# Reading a nanobody's interface with a RidA protein

The starting design is a 124-residue nanobody that sits against a helix and a neighbouring strand of a bacterial RidA family protein.

Target: MAQARQVFDNLRQTLAAAGCSFGDVVKVTLFLTDVSDRSRINSVRQEHFGASRPASTLVEVSALAVPGAKVEVEAIAVMPS

Starting nanobody: QVQLQESGGGLVQAGGSLKLSCTASGLTPGSPIMGWFRQIARKKREFVASIYRLTGRTNYLDSVKGRFIISRDDAKNTLYLQMNSLKPEDTAVYYCAAIEVYGRLIRIGALFYWGQGTQVTVSS

Co-folded model of the target and the binder:
Amino acid sequence: MAQARQVFDNLRQTLAAAGCSFGDVVKVTLFLTDVSDRSRINSVRQEHFGASRPASTLVEVSALAVPGAKVEVEAIAVMPS
Amino acid sequence: QVQLQESGGGLVQAGGSLKLSCTASGLTPGSPIMGWFRQIARKKREFVASIYRLTGRTNYLDSVKGRFIISRDDAKNTLYLQMNSLKPEDTAVYYCAAIEVYGRLIRIGALFYWGQGTQVTVSS
């Protein structure tokens, strides 16, 4: 699941720009083109989020905008005080 | 509409300095986090430095702390990155970016405004 690790690394970099970590995320949404990848995607998600429990949505879509993309992530985080 | 334009890149010897600029227009008043990312050849784009306009709070990639200084000039809508003690490993295309902020909430993966990039090359 090279694409999944890449997507979560991109998320980590963007969180860092806001001074946030995965522990600051309150909502995550995962878009997959193939829901049979769910368990592999969940394993990568668990690796990054650890004990954090954001509100989580995972859905299958017919396609993603970037050609060849199989997974996309969107997140909402709360900046530390 | 948000527009970001980088400048100030170039060729510099190791140990030297450069100052990058990013002129912004169309930004929503008061809130955006602005920052710099870089694309090192054959590697993924990585976060370098950011500043939250409202509070002035800054964040830096660990490997550039103490060498790079991010700042802004609100009157000119300009973001700066002072890069000191440059190393060949800093060679990259540097991108200015803006991130939407709603109070203390950030939305990641939606809209992330980018400039065209400016090349920085550090020779040994």
């Amino acid at each position: 699941m090279a694409q999944a690790r890449q997507v979560f690394d991109n998320l980590r970099q963007t969180l860092a720009a806001a001074g946030c970590s995965f522990g600051d995320v309150v909502k995550v949404t995962l878009f997959l083109t193939d829901v049979s990848d769910r368990s592999r995607i969940n394993s990568v998600r668990q690796e990054h989020f650890g004990a954090s429990r954001p509100a989580s949505t995972l859905v299958e879509v017919s396609a993603l905008a970037v050609p060849g993309a199989k997974v996309e992530v969107e997140a909402i985080a709360v900046m530390p005080s | 509409q948000v527009q970001l334009q980088e400048s100030g890149g170039g060729l510099v010897q190791a140990g030297g300095s450069l100052k990058l600029s990013c002129t912004a227009s169309g930004l929503t008043p008061g809130s955006p986090i602005m920052g710099w990312f870089r694309q090192i050849a054959r590697k993924k784009r990585e976060f370098v430095a950011s500043i939250y306009r409202l509070t002035g709070r800054t964040n830096y990639l660990d490997s550039v702390k103490g060498r790079f200084i991010i700042s802004r000039d609100d009157a000119k809508n300009t973001l700066y990155l002072q890069m000191n003690s440059l190393k060949p490993e800093d060679t990259a295309v540097y991108y200015c970016a803006a991130i939407e902020v709603y109070g203390r909430l950030i939305r990641i993966g939606a809209l992330f405004y980018w400039g065209q990039g400016t090349q920085v090359t550090v020779s040994s």

Residues are numbered sequentially along each chain, without an antibody scheme. All structures and outcomes here come from computation, and none has been tested at the bench.

The binder's CDR3 runs alongside the target's strand, with R104, I106 and I108 making backbone hydrogen bonds to the target's M79, A77 and A75. Binder framework residues F37 and F47, together with S50 in CDR2, cover the helix around the target's A17. Each step edits the binder and is compared with the reference, the best design so far, which at first is the starting design.

## Around the rim

Q: The binder's Y52, in CDR2, rests against the target's M79. What does Y52F do?

A: The edit is predicted to be harmless but brings no gain, so the reference stays. F52 keeps the contact and also reaches the target's A18. The hydroxyl seems dispensable when a ring remains beside the methionine.

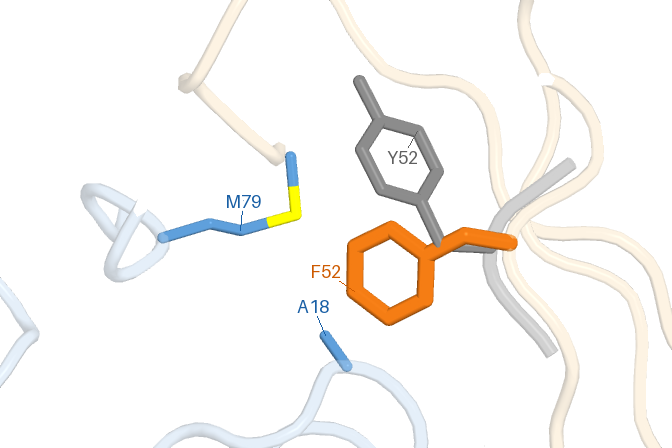
Y52F beside the target's A18 and M79, with the old side chain gray, the new one orange and target residues blue. Throughout, dashed lines are the polar contacts of just the one model drawn; a bond that most other predictions lack is treated as absent in the text.

Q: In CDR3, A110 only grazes the target's E74. How does A110G fare?

A: It comes out level in the prediction and is not kept. G110 has no lasting target contact, while a few appear elsewhere, including a hydrogen bond from the binder's R57 to the target's S81 backbone. The methyl group apparently contributes little.

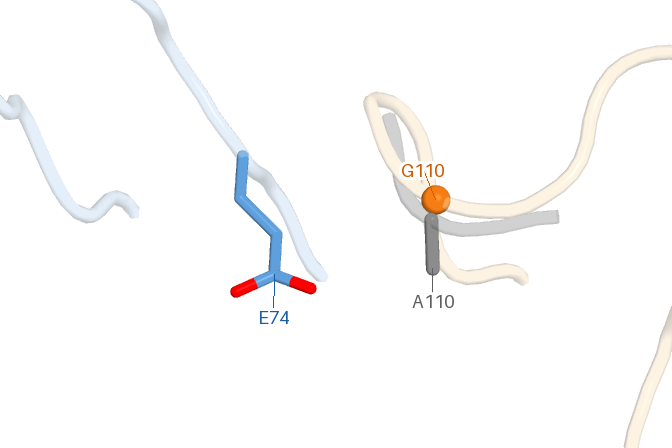
A110G near the target's E74.

Q: The binder's R107 forms a salt bridge with the target's E74. What follows from reversing its charge with R107D?

A: The calculation is indifferent, and the reference stands. D107 puts a negative charge near the glutamate at no evident cost. Perhaps water screens the pair, so the salt bridge was worth little.

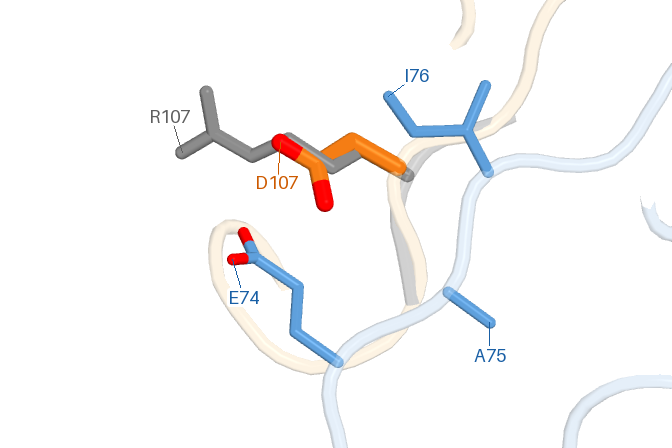
R107D with the target's E74, A75 and I76.

Q: G109 in CDR3 brushes the target's E72 and V73. What about G109D?

A: Predicted binding is essentially unchanged, and the edit is left behind. D109 lies against the target's E74 despite their like charges, again suggesting that charge matters little along this edge.

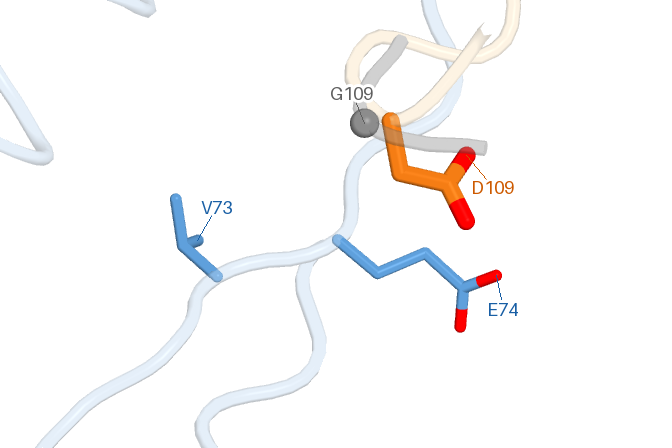
G109D beside the target's V73 and E74.

Q: The binder's F112 leans on T14 in the target's helix. How does F112L compare?

A: It is neither favored nor disfavored by the calculation, so the reference holds. L112 still meets the threonine, which implies that this contact needs no aromatic ring.

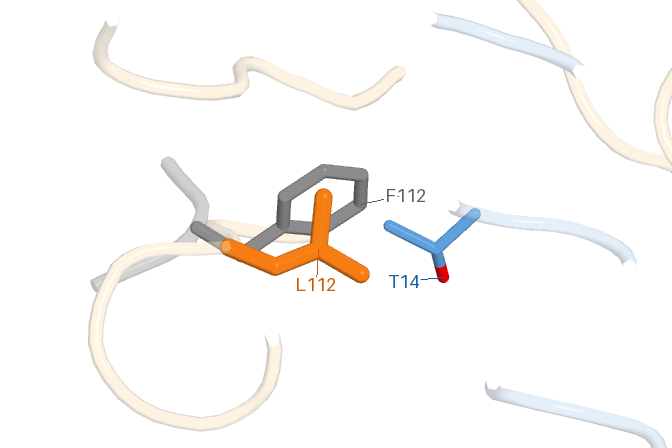
F112L next to the target's T14.

## Where helix and strand meet

Q: S50 in CDR2 touches the target's A17 and hydrogen-bonds to its backbone, while L105 in CDR3 lies against the target's V78. What happens with S50D/L105E?

A: The pair is predicted to impair binding and is dropped. The variant has no reliable pose from which to read contacts. Aspartate cannot normally donate a hydrogen bond as serine can, and glutamate is a poor partner for valine, so either edit could be responsible.

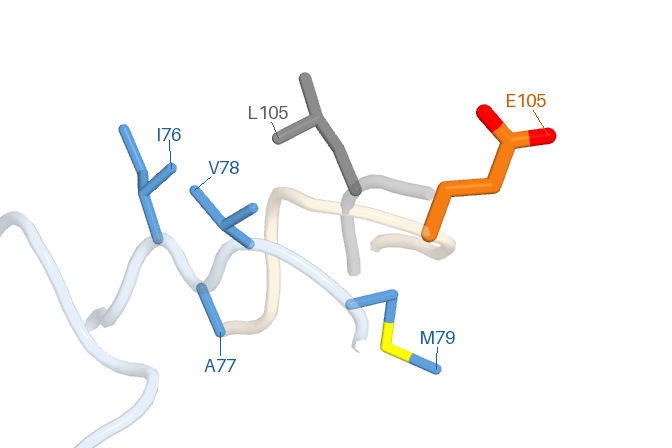
L105E with the target's I76, A77, V78 and M79.

Q: Besides its backbone bond, the binder's I106 contacts the target's A18, A77 and M79, and A110 lightly touches the target's E74. Where does I106V/A110G land?

A: It ties with the reference in the prediction and is not adopted. V106 keeps the backbone bond but no longer packs against the target's A77, and G110 again makes no lasting contact. As A110G alone was neutral, losing one carbon at 106 probably matters little.

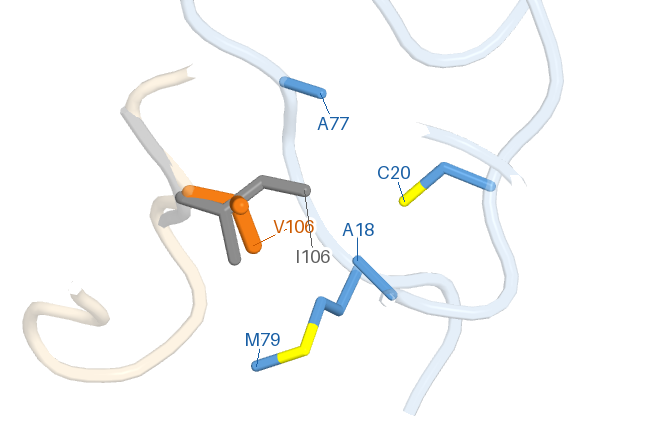
I106V among the target's A18, C20, A77 and M79.

Q: Starting again from I106, in contact with the target's A18, A77 and M79, what does I106A do?

A: The modelled interface improves, and this becomes the reference. A106 retains the backbone bond and touches the target's M79. Elsewhere, the binder's F37, I99 and L105 gain contacts with the target's T14, A17 and I76, respectively. A plausible reading is that removing the branched side chain lets the surrounding surfaces settle together, which the smaller trim to valine did not achieve.

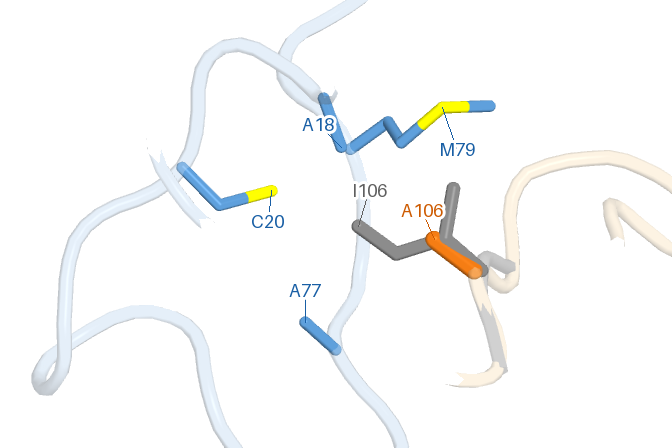
I106A with the target's A18, C20, A77 and M79.

Q: In the reference, the binder's I108 nestles against the target's L11, T14 and A75, with a backbone bond to that alanine. How is I108H received?

A: It is strongly disfavored by the calculation and discarded. No dependable pose emerges. A rigid, polar ring is probably ill suited to this largely hydrophobic space between helix and strand.

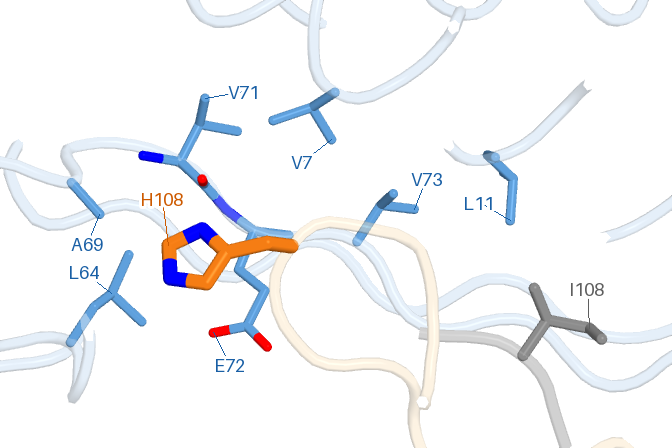
I108H laid onto the reference's pose, with target residues including V7, L11, V71 and V73.

Q: G103 in CDR3 makes only glancing contact with the target's M79. What comes of G103F?

A: This edit falls far behind in the prediction and is set aside. The binder cannot be placed with confidence, so contacts offer no explanation. Glycine may permit a bend that CDR3 needs, or there may be no room for a ring.

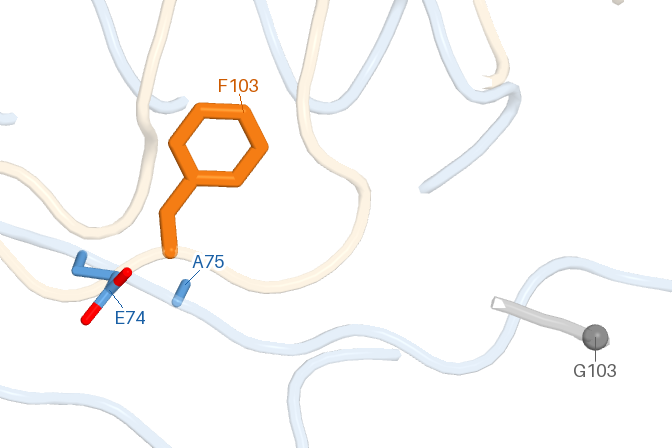
G103F laid onto the reference's pose, with the target's E74 and A75.

Q: N59 in CDR2 skims the target's A16 through G19, and I108 sits against the target's L11, T14 and A75. What does N59I/I108L bring?

A: The pair comes out ahead in the prediction, and both edits join I106A in the reference. I59 remains in faint contact. L108 keeps the backbone bond and packs against the target's L11, T14 and L15. Leucine preserves the hydrophobic character that histidine lacks and may fit better than isoleucine, but neither edit was tested alone, so the credit cannot be assigned.

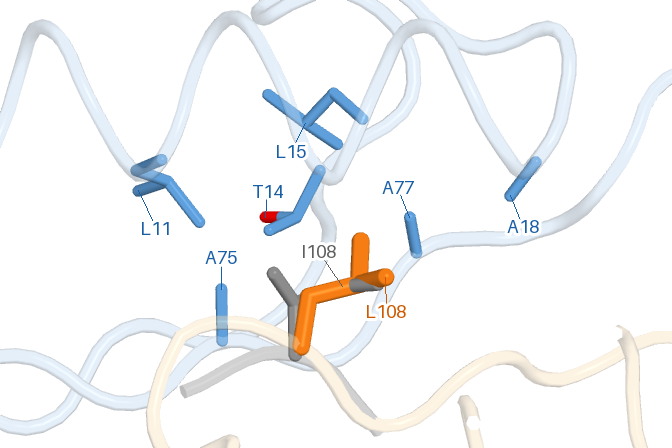
I108L among the target's L11, T14, L15, A18, A75 and A77.

## The helix face and the surroundings of the target's M79

Q: In the current reference, the binder's F112 no longer has a persistent target contact. What is the effect of F112E?

A: It is predicted to be helpful and is carried into the reference. E112 touches the target's T14 and hydrogen-bonds to it. A carboxylate can accept a bond from the threonine hydroxyl, which neither phenylalanine nor leucine can do, and this may explain the gain. The salt bridge from the binder's R107 to the target's E74 disappears, another sign that it is expendable.

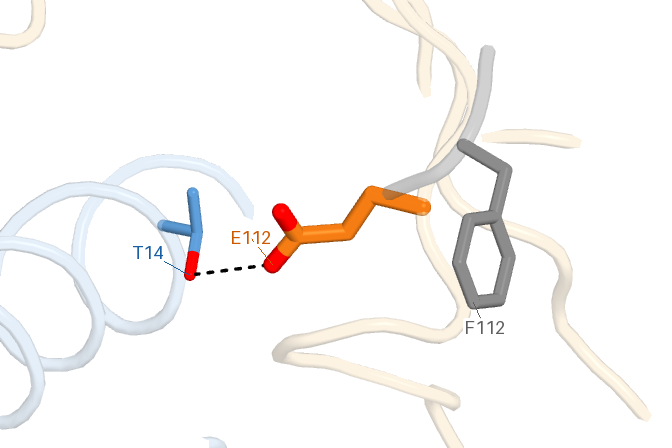
F112E at the target's T14, with the previous binder laid onto the new pose.

Q: G30 in CDR1 has no regular contact with the target, while Y52 rests on the target's M79. How does G30D/Y52E perform?

A: The modelled interface deteriorates, so the reference is retained. D30 makes no lasting contact, and E52 only brushes the methionine. The binder's R104 and L108 also lose packing against the target's V78 and A75. Since phenylalanine was tolerated at 52, losing the ring is a reasonable suspect, though G30D could contribute by altering CDR1.

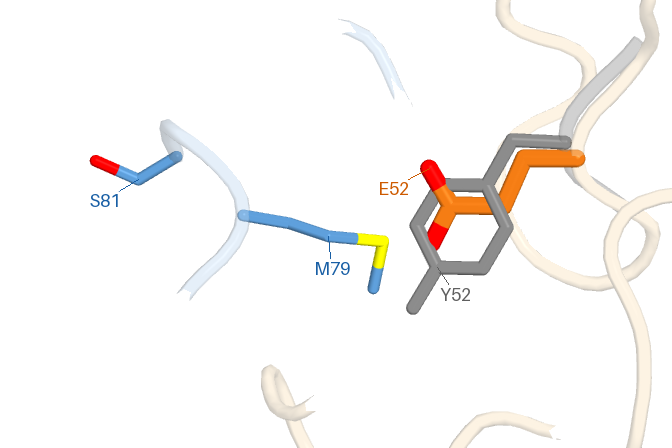
Y52E near the target's M79 and S81.

Q: The binder's A106 touches the target's M79 and bonds to its A77 backbone. A110 now contacts the target's E72 and bonds to its V73 backbone. What does A106M/A110F do?

A: The pair is predicted to be harmful and is not kept. M106 reaches the target's A18, C20, A77 and M79, and F110 meets the target's F31 and E72. However, the backbone bond at 110 is gone, as is the hydrogen bond from the binder's E112 to the target's T14. Added bulk may displace the loop, consistent with alanine's advantage at 106, but either edit could be the cause.

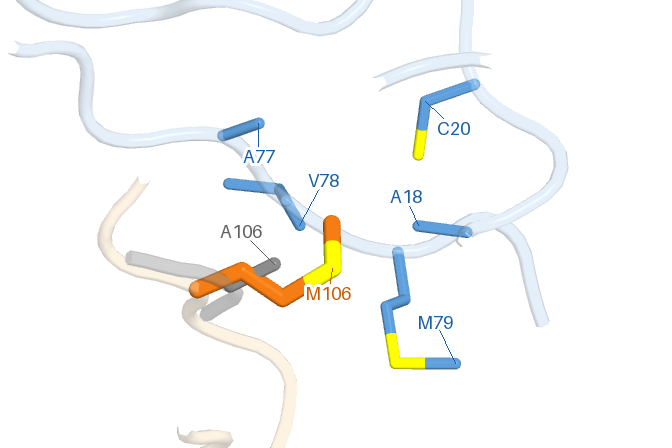
A106M with the target's A18, C20, A77, V78 and M79.

Q: V101 in CDR3 lies against the target's M79. What changes with V101E?

A: It comes out behind in the prediction, leaving the reference in place. E101 still touches the methionine, but the binder's R104 and L108 lose packing against the target's V78 and A75. A charge beside this nonpolar side chain is likely costly and may unsettle the loop.

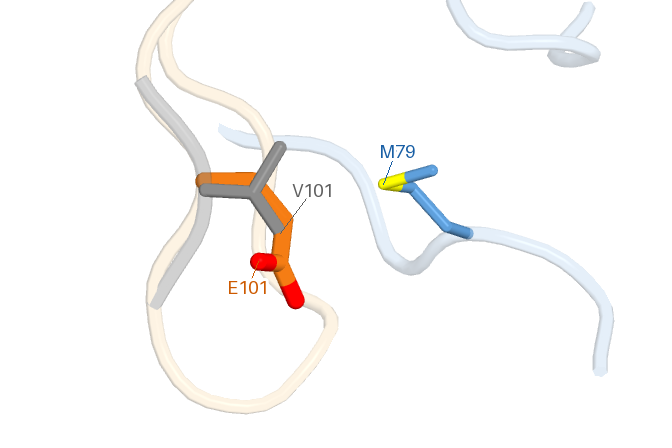
V101E beside the target's M79.

Q: I33 in CDR1 fits against the target's A18 and M79. How does I33Y fare?

A: It is predicted to impair binding greatly and is rejected. Y33 keeps both contacts and adds the target's A17. The binder's R107 regains its salt bridge, while L108 loses packing against the target's A75. These contacts do not explain so large a drop, though the ring may crowd the end of the helix.

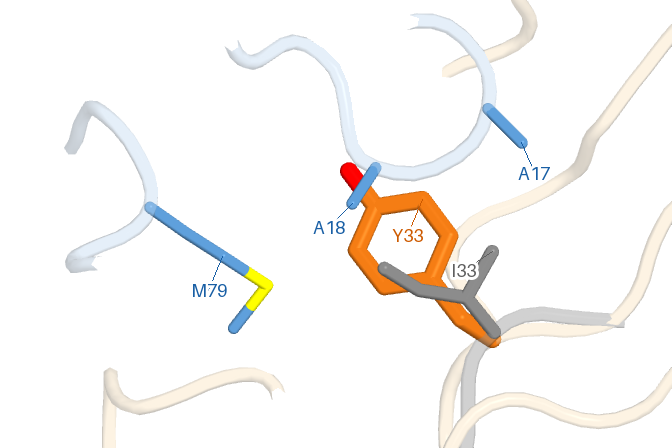
I33Y with the target's A17, A18 and M79.

## The whole interface

The best design carries N59I/I106A/I108L/F112E. It comes out far ahead of the start in the prediction, and its interface is modelled with confidence.

Final nanobody: QVQLQESGGGLVQAGGSLKLSCTASGLTPGSPIMGWFRQIARKKREFVASIYRLTGRTIYLDSVKGRFIISRDDAKNTLYLQMNSLKPEDTAVYYCAAIEVYGRLARLGALEYWGQGTQVTVSS

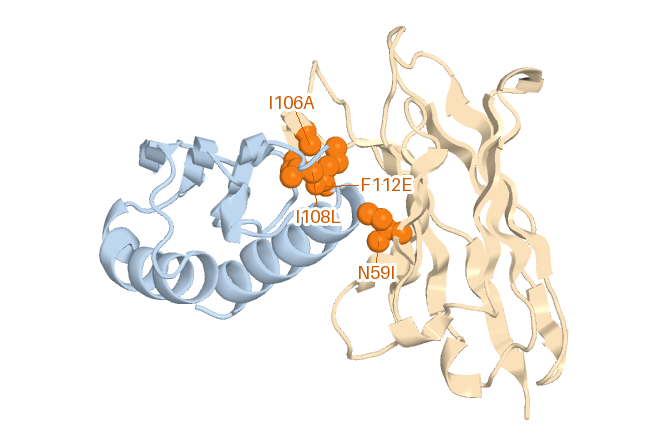
The final complex, with the target pale blue, the binder pale orange and the side chains that differ from the start as orange spheres.

The predictions favor a CDR3 that pairs with the target's strand, with binder positions 104, 106, 108 and 110 making backbone bonds to the target's M79, A77, A75 and V73. Along that loop, they favor a small alanine at 106, an aliphatic side chain such as leucine at 108, and glutamate at 112 to bond with the target's T14.

Around the target's M79, the favored binder surface is largely nonpolar, with isoleucine at 33, valine at 101 and an aromatic ring at 52. The binder's F37, F47 and S50 continue to cover the helix, and L105 lies against the target's I76 and V78. Charge at binder positions 107 and 109, near the target's E74, appears to matter little.

The calculations argue most strongly against tyrosine at binder position 33, phenylalanine at 103 and histidine at 108, and also against glutamate at 101. With less certainty about which edit is responsible, they discourage acidic pairs at 50 and 105 or at 30 and 52, and added bulk at 106 and 110 together.